# Shaping a minibinder for ImuA

The target was ImuA from Curvibacter, a protein associated with translesion DNA synthesis. The sequence used may be just one domain of it.

Target sequence: MSALLLDAIPSLWRACDLGQSAAPVCPSGFAVLDAELPGGGWPCGQLTEVLQPQAGWREWRLLAPSLARLSRQGSVMLVGPPLVPHLPALAWQGLVLDSLIWVQADSPTERLWAAEQALRCQTLAALLVWLPSGLSQGLRRLQLAAQAGRQAAPPCLWALRPWSARQQASPAPLRLGLRAGPGDALEVLMLKRRGRVLEQGLLLPAARPPALRAGPGAVPPQTPVSPSPRPFKPDRHVVDRALARPLG

Starting minibinder, 67 residues: MELEEKTVKVVSMLTGEVKEKKVKIDPNAKMAPLQTKSGKLYFAFKKDDEWVILNANLLDEELELIK

This is the structural model for those sequences.
């Protein structure tokens, strides 16, 4: 095969291009996505943007496989999440719940500050921060903080932002957009990445977690360590004070 | 800087149960990165004049401010 073949296959990377940026990565859990992510997975120590129609839509479906792995390696910090995720479902996907850290921060300024502090912590494995559109300087600060981090193992950093942010320039080296695919599939658009532009969306298959869930007919966990009954709903007064409600 | 002992409410996001812990924190800060002796990260934030940690489960370990 000649050098012309490399030019004719837009998603194909030459080994020298890949080798010049041998940064650590975390597999996404989706082979079709990893084939298109530079380095073969989510970059660590760099900012990744994930754009979607609204906060809370599909970020957990996209990220849960990676967060399960990362939660065994260190803390997973959630800065300004729009809703409490369904914790039992995340645990069924293998996420270590004790590694989760919630930071309730209502303003973008507070969220950026908390994210920057977290990026200096040695035990951070993953950071998700929910941010509005705009904030170009704040995003630049996050990218720089991630690159200057002193962690022995750099964390994965995701900024979850509205779809409208795609019209604005971003310092993030990797930008993805999420939208509904056919059926219950999730479509992932590579809005920005190192290398060639990929215009076709990637389809992540619908609802593969049911095959991995510890449901009523599924194989029970290998250890019956949690005899605790069903989790009760949190005390709403305390949780409501600790977590700001969305103002609509 | 001068640290003051503050009561921090650790809230279980699974159950809503609350446990109080005493932690030395900068009284002028709104948020404090904390760690256990083993280096596990926690983040306390001030809400309604109370210090709060949100965690999946209750926390039994001692916490210190990350410098």
């Amino acid at each position: 095969m000649s050098a012309l073949l490399l030019d004719a296959i837009p998603s194909l990377w030459r080994a020298c291009d890949l080798g010049q940026s041998a940064a650590p990565v975390c597999p996404s859990g989706f082979a079709v996505l990893d084939a298109e992510l530079p380095g073969g997975g989510w970059p660590c120590g760099q900012l990744t943007e994930v754009l979607q129609p609204q906060a809370g839509w599909r970020e957990w479906r996209l990220l849960a496989p990676s967060l399960a792995r990362l939660s065994r390696q260190g803390s997973v910090m959630l800065v300004g999440p729009p809703l409490v995720p369904h914790l039992p479902a995340l645990a069924w996907q293998g996420l270590v719940l004790d590694s989760l850290i919630w930071v309730q921060a209502d303003s973008p300024t507070e969220r950026l500050w908390a994210a920057e502090q977290a990026l200096r912590c040695q035990t951070l494995a993953a950071l998700l921060v929910w941010l509005p559109s705009g904030l170009s300087q704040g995003l630049r600060r996050l990218q720089l903080a991630a690159q200057a981090g002193r962690q022995a193992a750099p964390p994965c950093l995701w900024a979850l932002r509205p779809w409208s942010a795609r019209q604005q320039a971003s310092p993030a080296p990797l930008r993805l957009g999420l939208r509904a695919g056919p059926g219950d599939a999730l479509e992932v658009l590579m809005l920005k990445r190192r290398g060639r532009v990929l215009e076709q969306g990637l389809l992540l298959p619908a609802a593969r977690p049911p095959a991995l869930r510890a449901g009523p007919g599924a194989v029970p966990p290998q250890t019956p360590v949690s005899p605790s009954p069903r989790p009760f709903k949190p005390d709403r007064h305390v949780v409501d004070r600790a977590l700001a409600r969305p103002l609509g | 800087m001068e640290l003051e002992e503050k009561t921090v409410k650790v809230v279980s996001m699974l159950t809503g149960e609350v446990k109080e812990k005493k932690v030395k924190i900068d009284p002028n800060a709104k948020m404090a990165p904390l760690q256990t002796k083993s280096g596990k990260l926690y983040f306390a934030f001030k809400k309604d004049d109370e210090w709060v940690i949100l965690n999946a489960n209750l926390l039994d370990e001692e916490l210190e401010l990350i410098k």

The site centred on a target strand running from L100 to V103, followed by a loop carrying Q104, A105 and D106. Around these lay the target's M77, L87, L97 and D98, a helix bearing E110, W113, A114, Q117 and A118, and a loop with C121 and T123.

All structures and binding outcomes here were computed, not measured. Each candidate was made from the best design so far, called the parent.

## 1. Positions 43 and 57

With F to M at position 43 and N to G at position 57, predicted affinity rose. On binder strand 4, F43 had rested against target M77, V103, W113, A114 and Q117; the slimmer methionine kept M77, V103 and A114. Glycine, in a loop, gave up a hydrogen bond to target D98.

The binder shifted, its L14 leaving target L97 and its L54 forming a backbone hydrogen bond with target W102. That reseating may explain the gain, though neither substitution was tested alone. Both were carried forward.

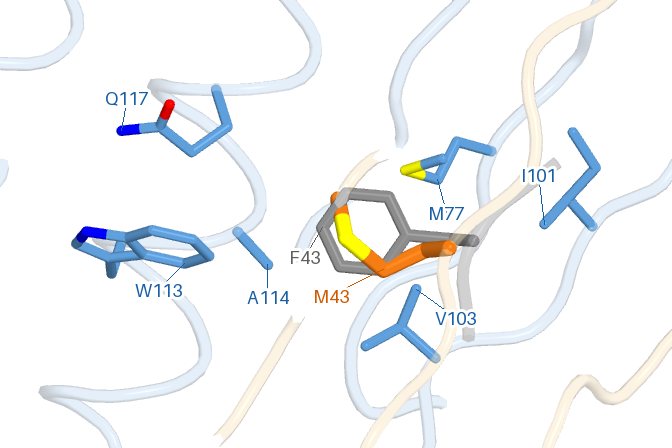
F to M at position 43, with the old side chain gray, the new one orange and target residues, including M77, V103 and A114, blue. Only one of the repeated predictions is pictured each time, with dashes for its possible hydrogen bonds; a bond that most other predictions lack is treated as absent in the text.

## 2. Positions 30, 40 and 55

Changing K to R at position 30, K to F at position 40 and N to F at position 55 compromised predicted affinity. In a shifted pose, binder R30 made a salt bridge with target E110, and F55 met target I101. On strand 4, however, F40 traded lysine's hydrogen bond to the target's D98 backbone for packing against R241 and R245. Phenylalanine's side chain cannot make that bond, a loss that perhaps outweighed the gains. The parent stayed.

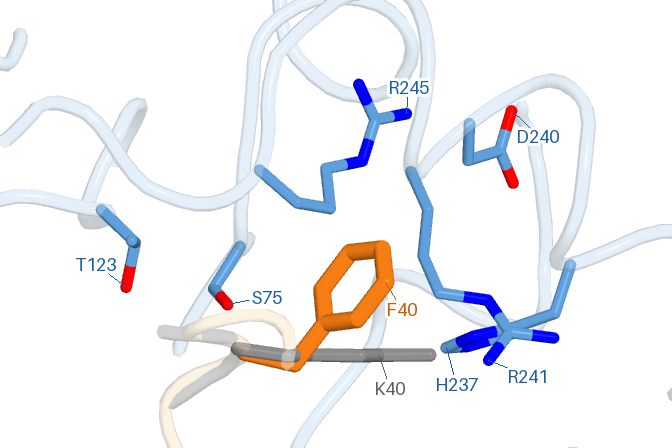
K to F at position 40 near target R241 and R245, with the old binder laid onto the new pose.

## 3. Positions 33, 41 and 50

For the candidate with P to V at position 33, L to M at position 41 and E to R at position 50, modelled affinity fell far below the parent's. Binder L41, on strand 4, had nestled among target M77, I101, A118, C121 and L124. Methionine lost A118 and L124, suggesting that branched leucine fitted better. Binder V33 only grazed target Q117, and a hydrogen bond from R50 to the target's L243 backbone did not rescue the candidate.

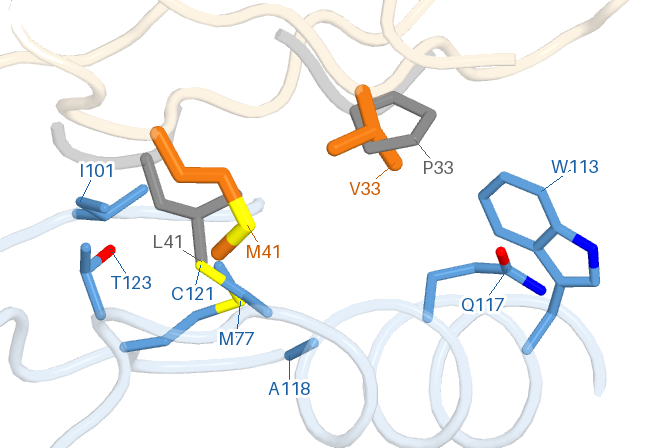
L to M at position 41 and P to V at position 33, with target M77, I101, Q117 and C121.

## 4. Positions 13 and 55

With M to V at position 13 and N to Q at position 55, expected affinity stayed about where it was. The shorter loop residue V13 held on to target W102 but lost V84 and V239, while binder position 55 remained at the fringe. Methionine's extra reach therefore seemed dispensable. The parent was kept.

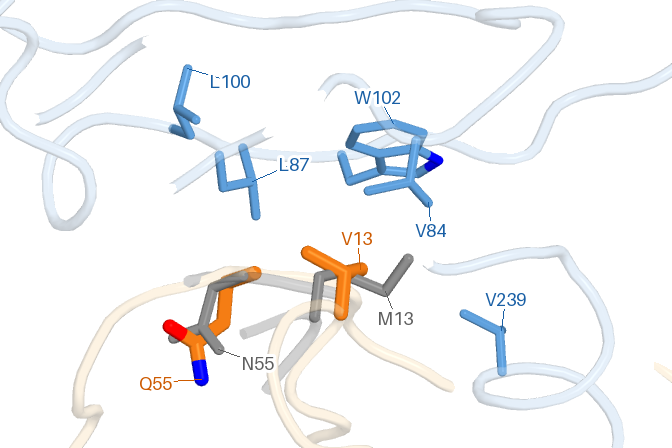
M to V at position 13 and N to Q at position 55, with target V84, L100 and W102.

## 5. Positions 33 and 52

Substituting P to L at position 33 and V to D at position 52 weakened predicted binding. L33, on binder strand 3, reached target Q117 and C121, but D52, on strand 5, lost valine's contact with target L243. Either replacing a hydrophobic contact with a charge or removing proline's backbone constraint could have been costly. Neither substitution was kept.

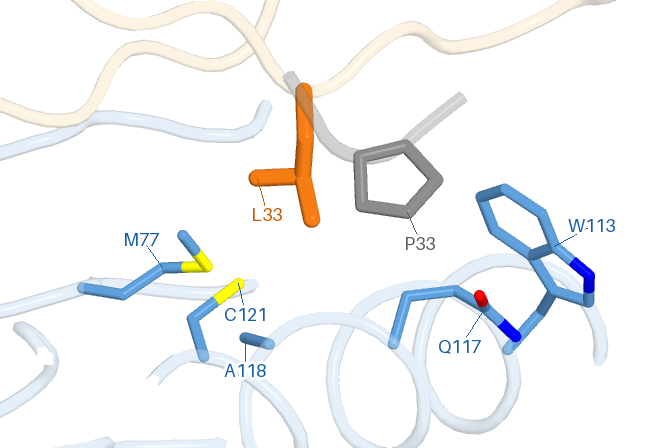
P to L at position 33, with target W113, Q117 and C121.

## 6. Positions 41, 45 and 58

For the candidate with L to K at position 41, F to A at position 45 and L to V at position 58, computed affinity dropped sharply. No reliable pose emerged, leaving only the parent's contacts as clues. Lysine would put a charge in the hydrophobic pocket that binder L41 had filled, and alanine would remove the ring lying against target V103 and Q104. The parent stood.

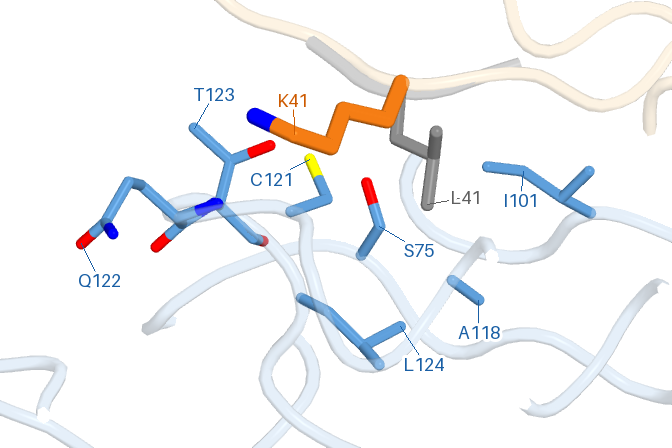
L to K at position 41, laid onto the parent's pose beside target I101, A118 and C121.

## 7. Positions 13, 14 and 33

With M to L at position 13, L to I at position 14 and P to I at position 33, predicted affinity fell. Binder L13 kept target W102 and I33 reached Q117 and C121, but I14 only brushed L87, where leucine had packed. As the binder moved, its L41 lost target M77 and its L54 lost the backbone bond to W102. The new contacts apparently came at the expense of central ones, and the candidate was dropped.

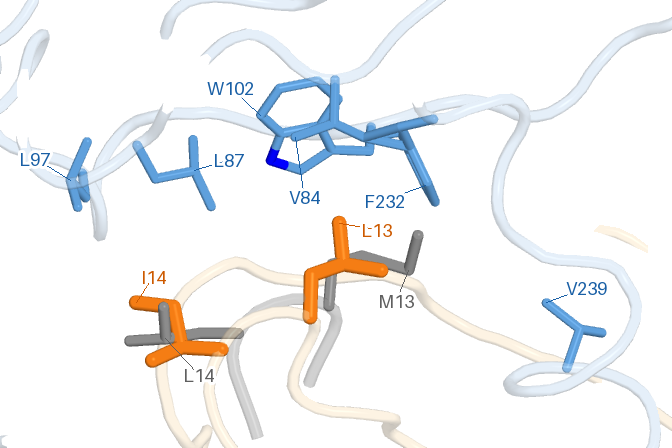
M to L at position 13 and L to I at position 14, with target L87, L97 and W102.

## 8. Positions 14, 56 and 58

Changing L to V at position 14, A to L at position 56 and L to H at position 58 severely compromised modelled affinity. All three sat in binder loops. V14 scarcely reached target L87, while H58 preserved a backbone bond to D98. A56 had tucked against target L97 and W102; leucine met L87 and L100 instead. Its bulk may have displaced the binder, which again lost its backbone bond to W102. The parent remained.

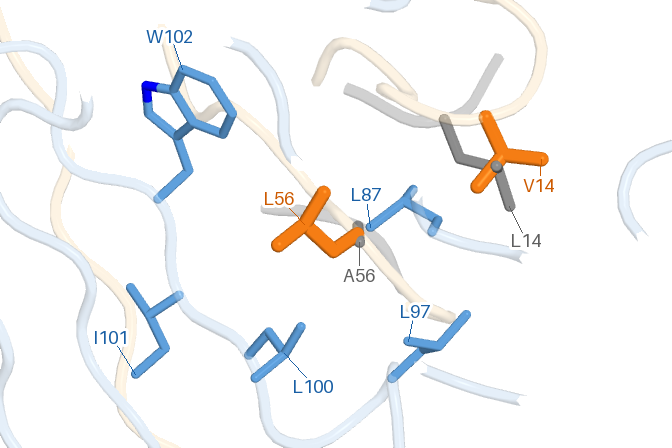
A to L at position 56 and L to V at position 14, with target L87, L97, L100 and W102.

## 9. Positions 50 and 54

For the candidate with E to Q at position 50 and L to N at position 54, expected affinity fell below the parent's. Both positions lay on binder strand 5, where residue 50 had hardly been engaged. N54 still touched target W102, but without the backbone bond. A small polar side chain plausibly supported the strand less well against tryptophan's broad ring.

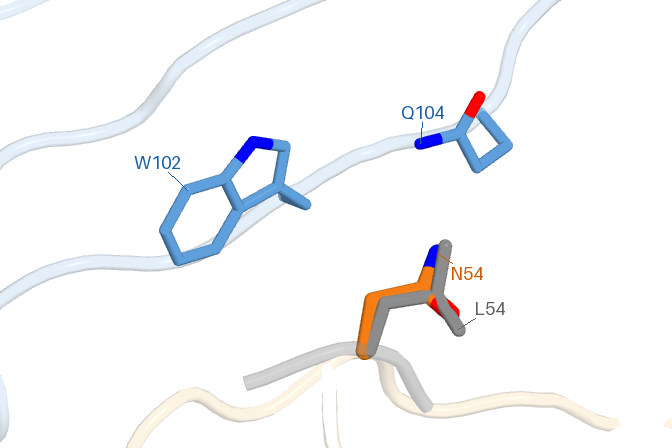
L to N at position 54, with target W102 and Q104.

## 10. Positions 31 and 58

With M to W at position 31 and L to K at position 58, predicted affinity fell steeply. On binder strand 3, M31 had lain against target E110, W113 and A114. Tryptophan lost A114 and the pose moved, perhaps because a rigid ring could not follow the helix as methionine had. Binder K58 retained the backbone bond to target D98. Both substitutions were discarded.

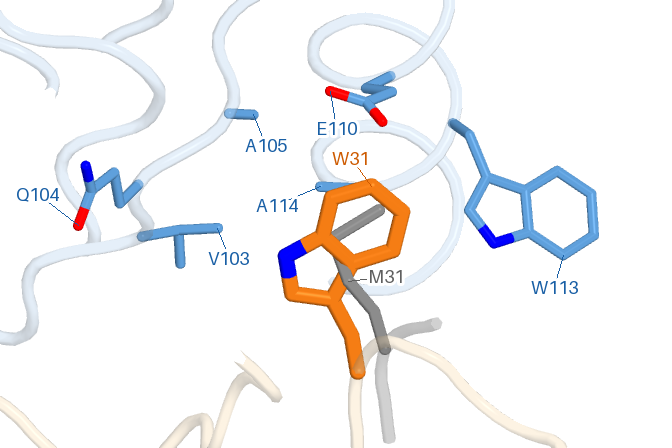
M to W at position 31, with target E110, W113 and A114.

## 11. Positions 33 and 40

Substituting P to I at position 33 and K to D at position 40 greatly weakened predicted binding, and the binder could not be placed with confidence. In the parent's pose, aspartate would forfeit lysine's hydrogen bond and bring a negative charge near target D98. Repulsion is a reasonable guess, though losing the proline may also have mattered. The parent was retained.

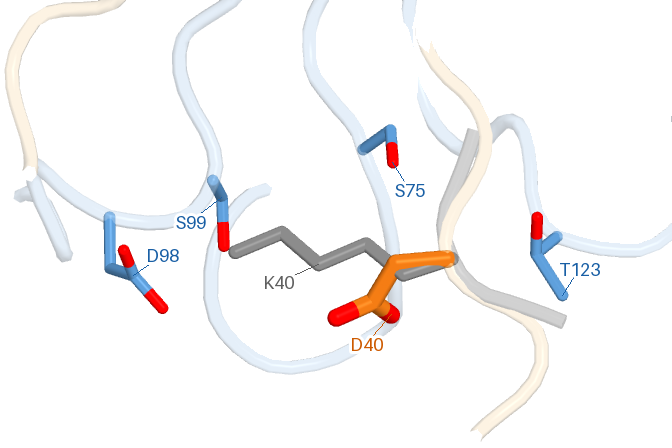
K to D at position 40, laid onto the parent's pose near target S75, D98 and S99.

## 12. Positions 11 and 47

For the candidate with V to S at position 11 and K to A at position 47, computed affinity fell far below the parent's. Binder V11, on strand 1, had touched target A242, and K47, on strand 4, had leaned on L243. Smaller side chains may have removed that packing or loosened the binder's sheet, but there was no trustworthy pose to check.

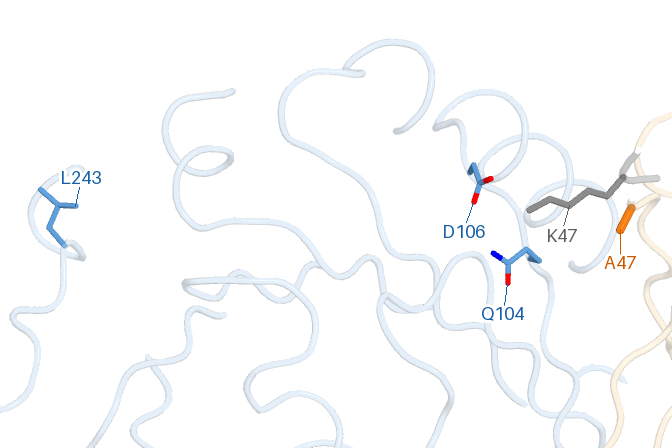
K to A at position 47, with target Q104, D106 and L243.

## 13. Positions 11, 39 and 54

With V to W at position 11, G to Y at position 39 and L to M at position 54, modelled affinity plunged. Binder W11 lost target A242, yet Y39 and M54 kept their backbone bonds to T123 and W102, and new contacts appeared elsewhere. The contacts did not explain so large a drop. The parent stayed.

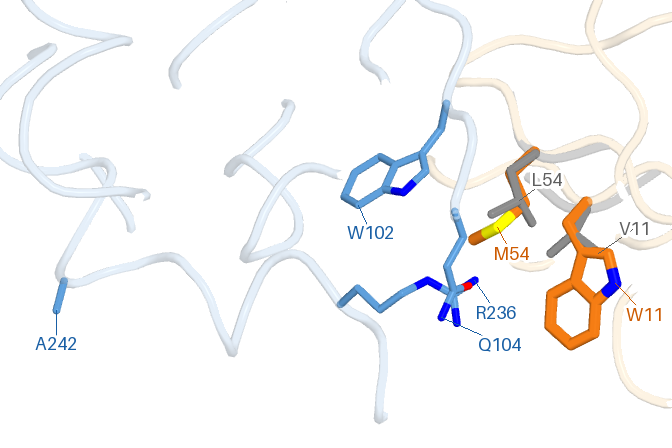
L to M at position 54 and V to W at position 11, with target W102, Q104 and A242.

## 14. Positions 16 and 40

Changing G to V at position 16 and K to Q at position 40 reduced predicted affinity. V16, on binder strand 2, lost only a glancing contact with target V238. Q40 hydrogen-bonded to target S75 instead of the D98 backbone, and binder I66 picked up C121. This again suggested that lysine's bond was hard to replace, and the candidate was set aside.

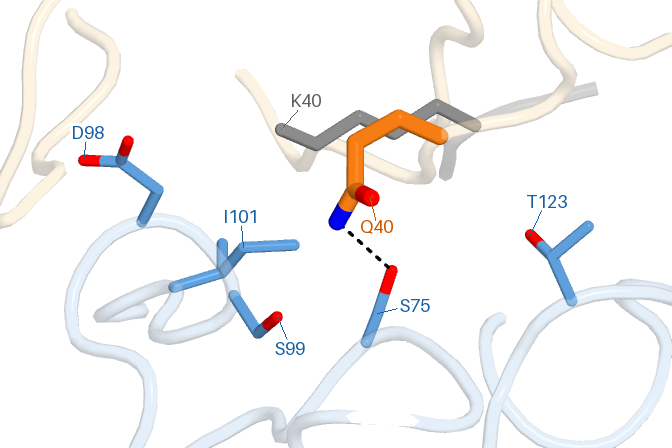
K to Q at position 40, with target S75 and D98.

## 15. Positions 45 and 47

For the candidate with F to E at position 45 and K to R at position 47, expected affinity rose above the parent's. On binder strand 4, E45 preserved the packing against target V103 and Q104 while adding hydrogen bonds to the backbone of Q104 and A105. R47 left target L243 to lie against Q104 and form a salt bridge with D106. In the shifted pose, binder P33 and M43 packed against target W113, though M43 lost M77.

Glutamate can accept bonds from backbone amides and arginine complements aspartate, so the pair probably suited this polar loop. This candidate became the parent.

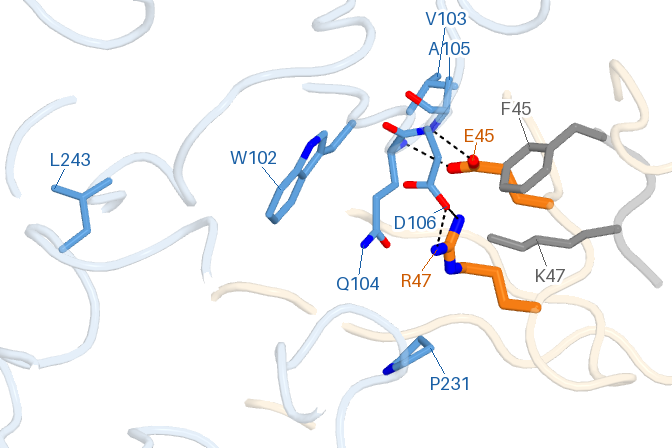
F to E at position 45 and K to R at position 47, with target V103, Q104, A105 and D106.

## 16. Positions 19, 54 and 55

With K to E at position 19, L to Y at position 54 and N to I at position 55, predicted affinity rose. In the new parent, L54 had touched target W102, Q104 and F232 without the backbone bond to W102. Y54 restored that bond and packed against the tryptophan, while binder Y42 gained target I101. Binder E19 made no lasting contact and I55 only skimmed target L100. Tyrosine's aromatic ring was thus a plausible contributor, but it was not tested alone. All three substitutions were kept.

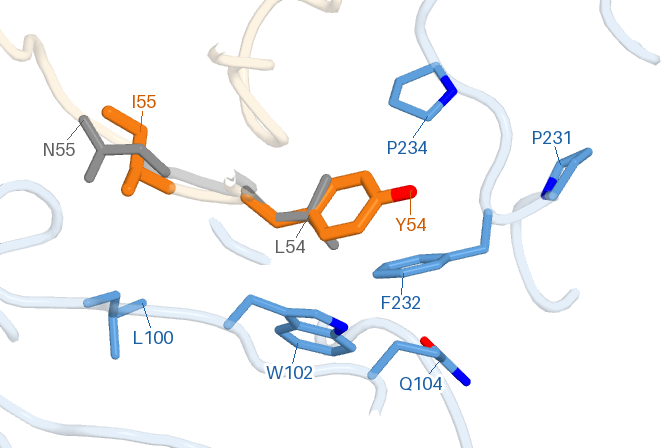
L to Y at position 54 and N to I at position 55, with target L100, W102 and Q104.

## What ImuA wants from a binder

Candidate 16 was the best overall, with a confidently modelled interface and far better predicted binding than the start. It combined the substitutions of candidates 1, 15 and 16.

Final sequence: MELEEKTVKVVSMLTGEVEEKKVKIDPNAKMAPLQTKSGKLYMAEKRDDEWVIYIAGLLDEELELIK

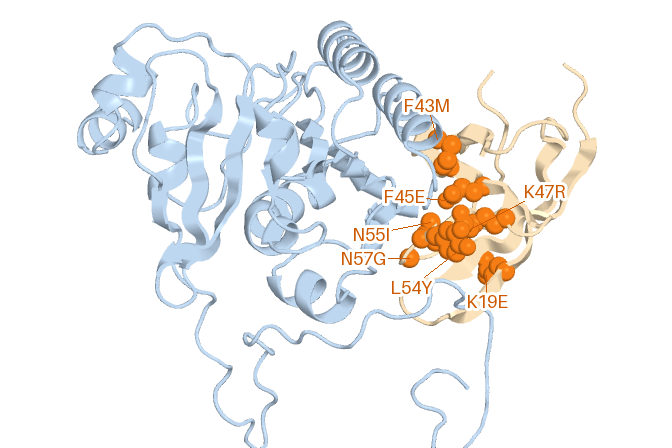
The final complex, with the target pale blue, the binder pale orange and side chains that differ from the start as orange spheres.

Because substitutions always came in groups, preferences at single positions are inferences. The predictions favored a hydrophobic centre of moderately sized side chains: binder M31 and M43 against the target helix around A114, and L41 among target M77, A118 and C121. Nearby, they favored leucine at binder position 14 for target L87 and L97, a small alanine at 56, and tyrosine at 54, with its backbone bonded to target W102.

Around that centre, they favored matched polar partners: binder K40 for the target's D98 backbone, E45 for the backbone of Q104 and A105, R47 for D106, and the G39 backbone for T123.

They disfavored designs that replaced binder K40 or P33, put a charge at 41, added bulk at 31 or 56, or trimmed 11 and 47 together. Extra contacts often failed to help, especially when the shifted binder lost its backbone bond to target W102 and gained only scattered packing in return.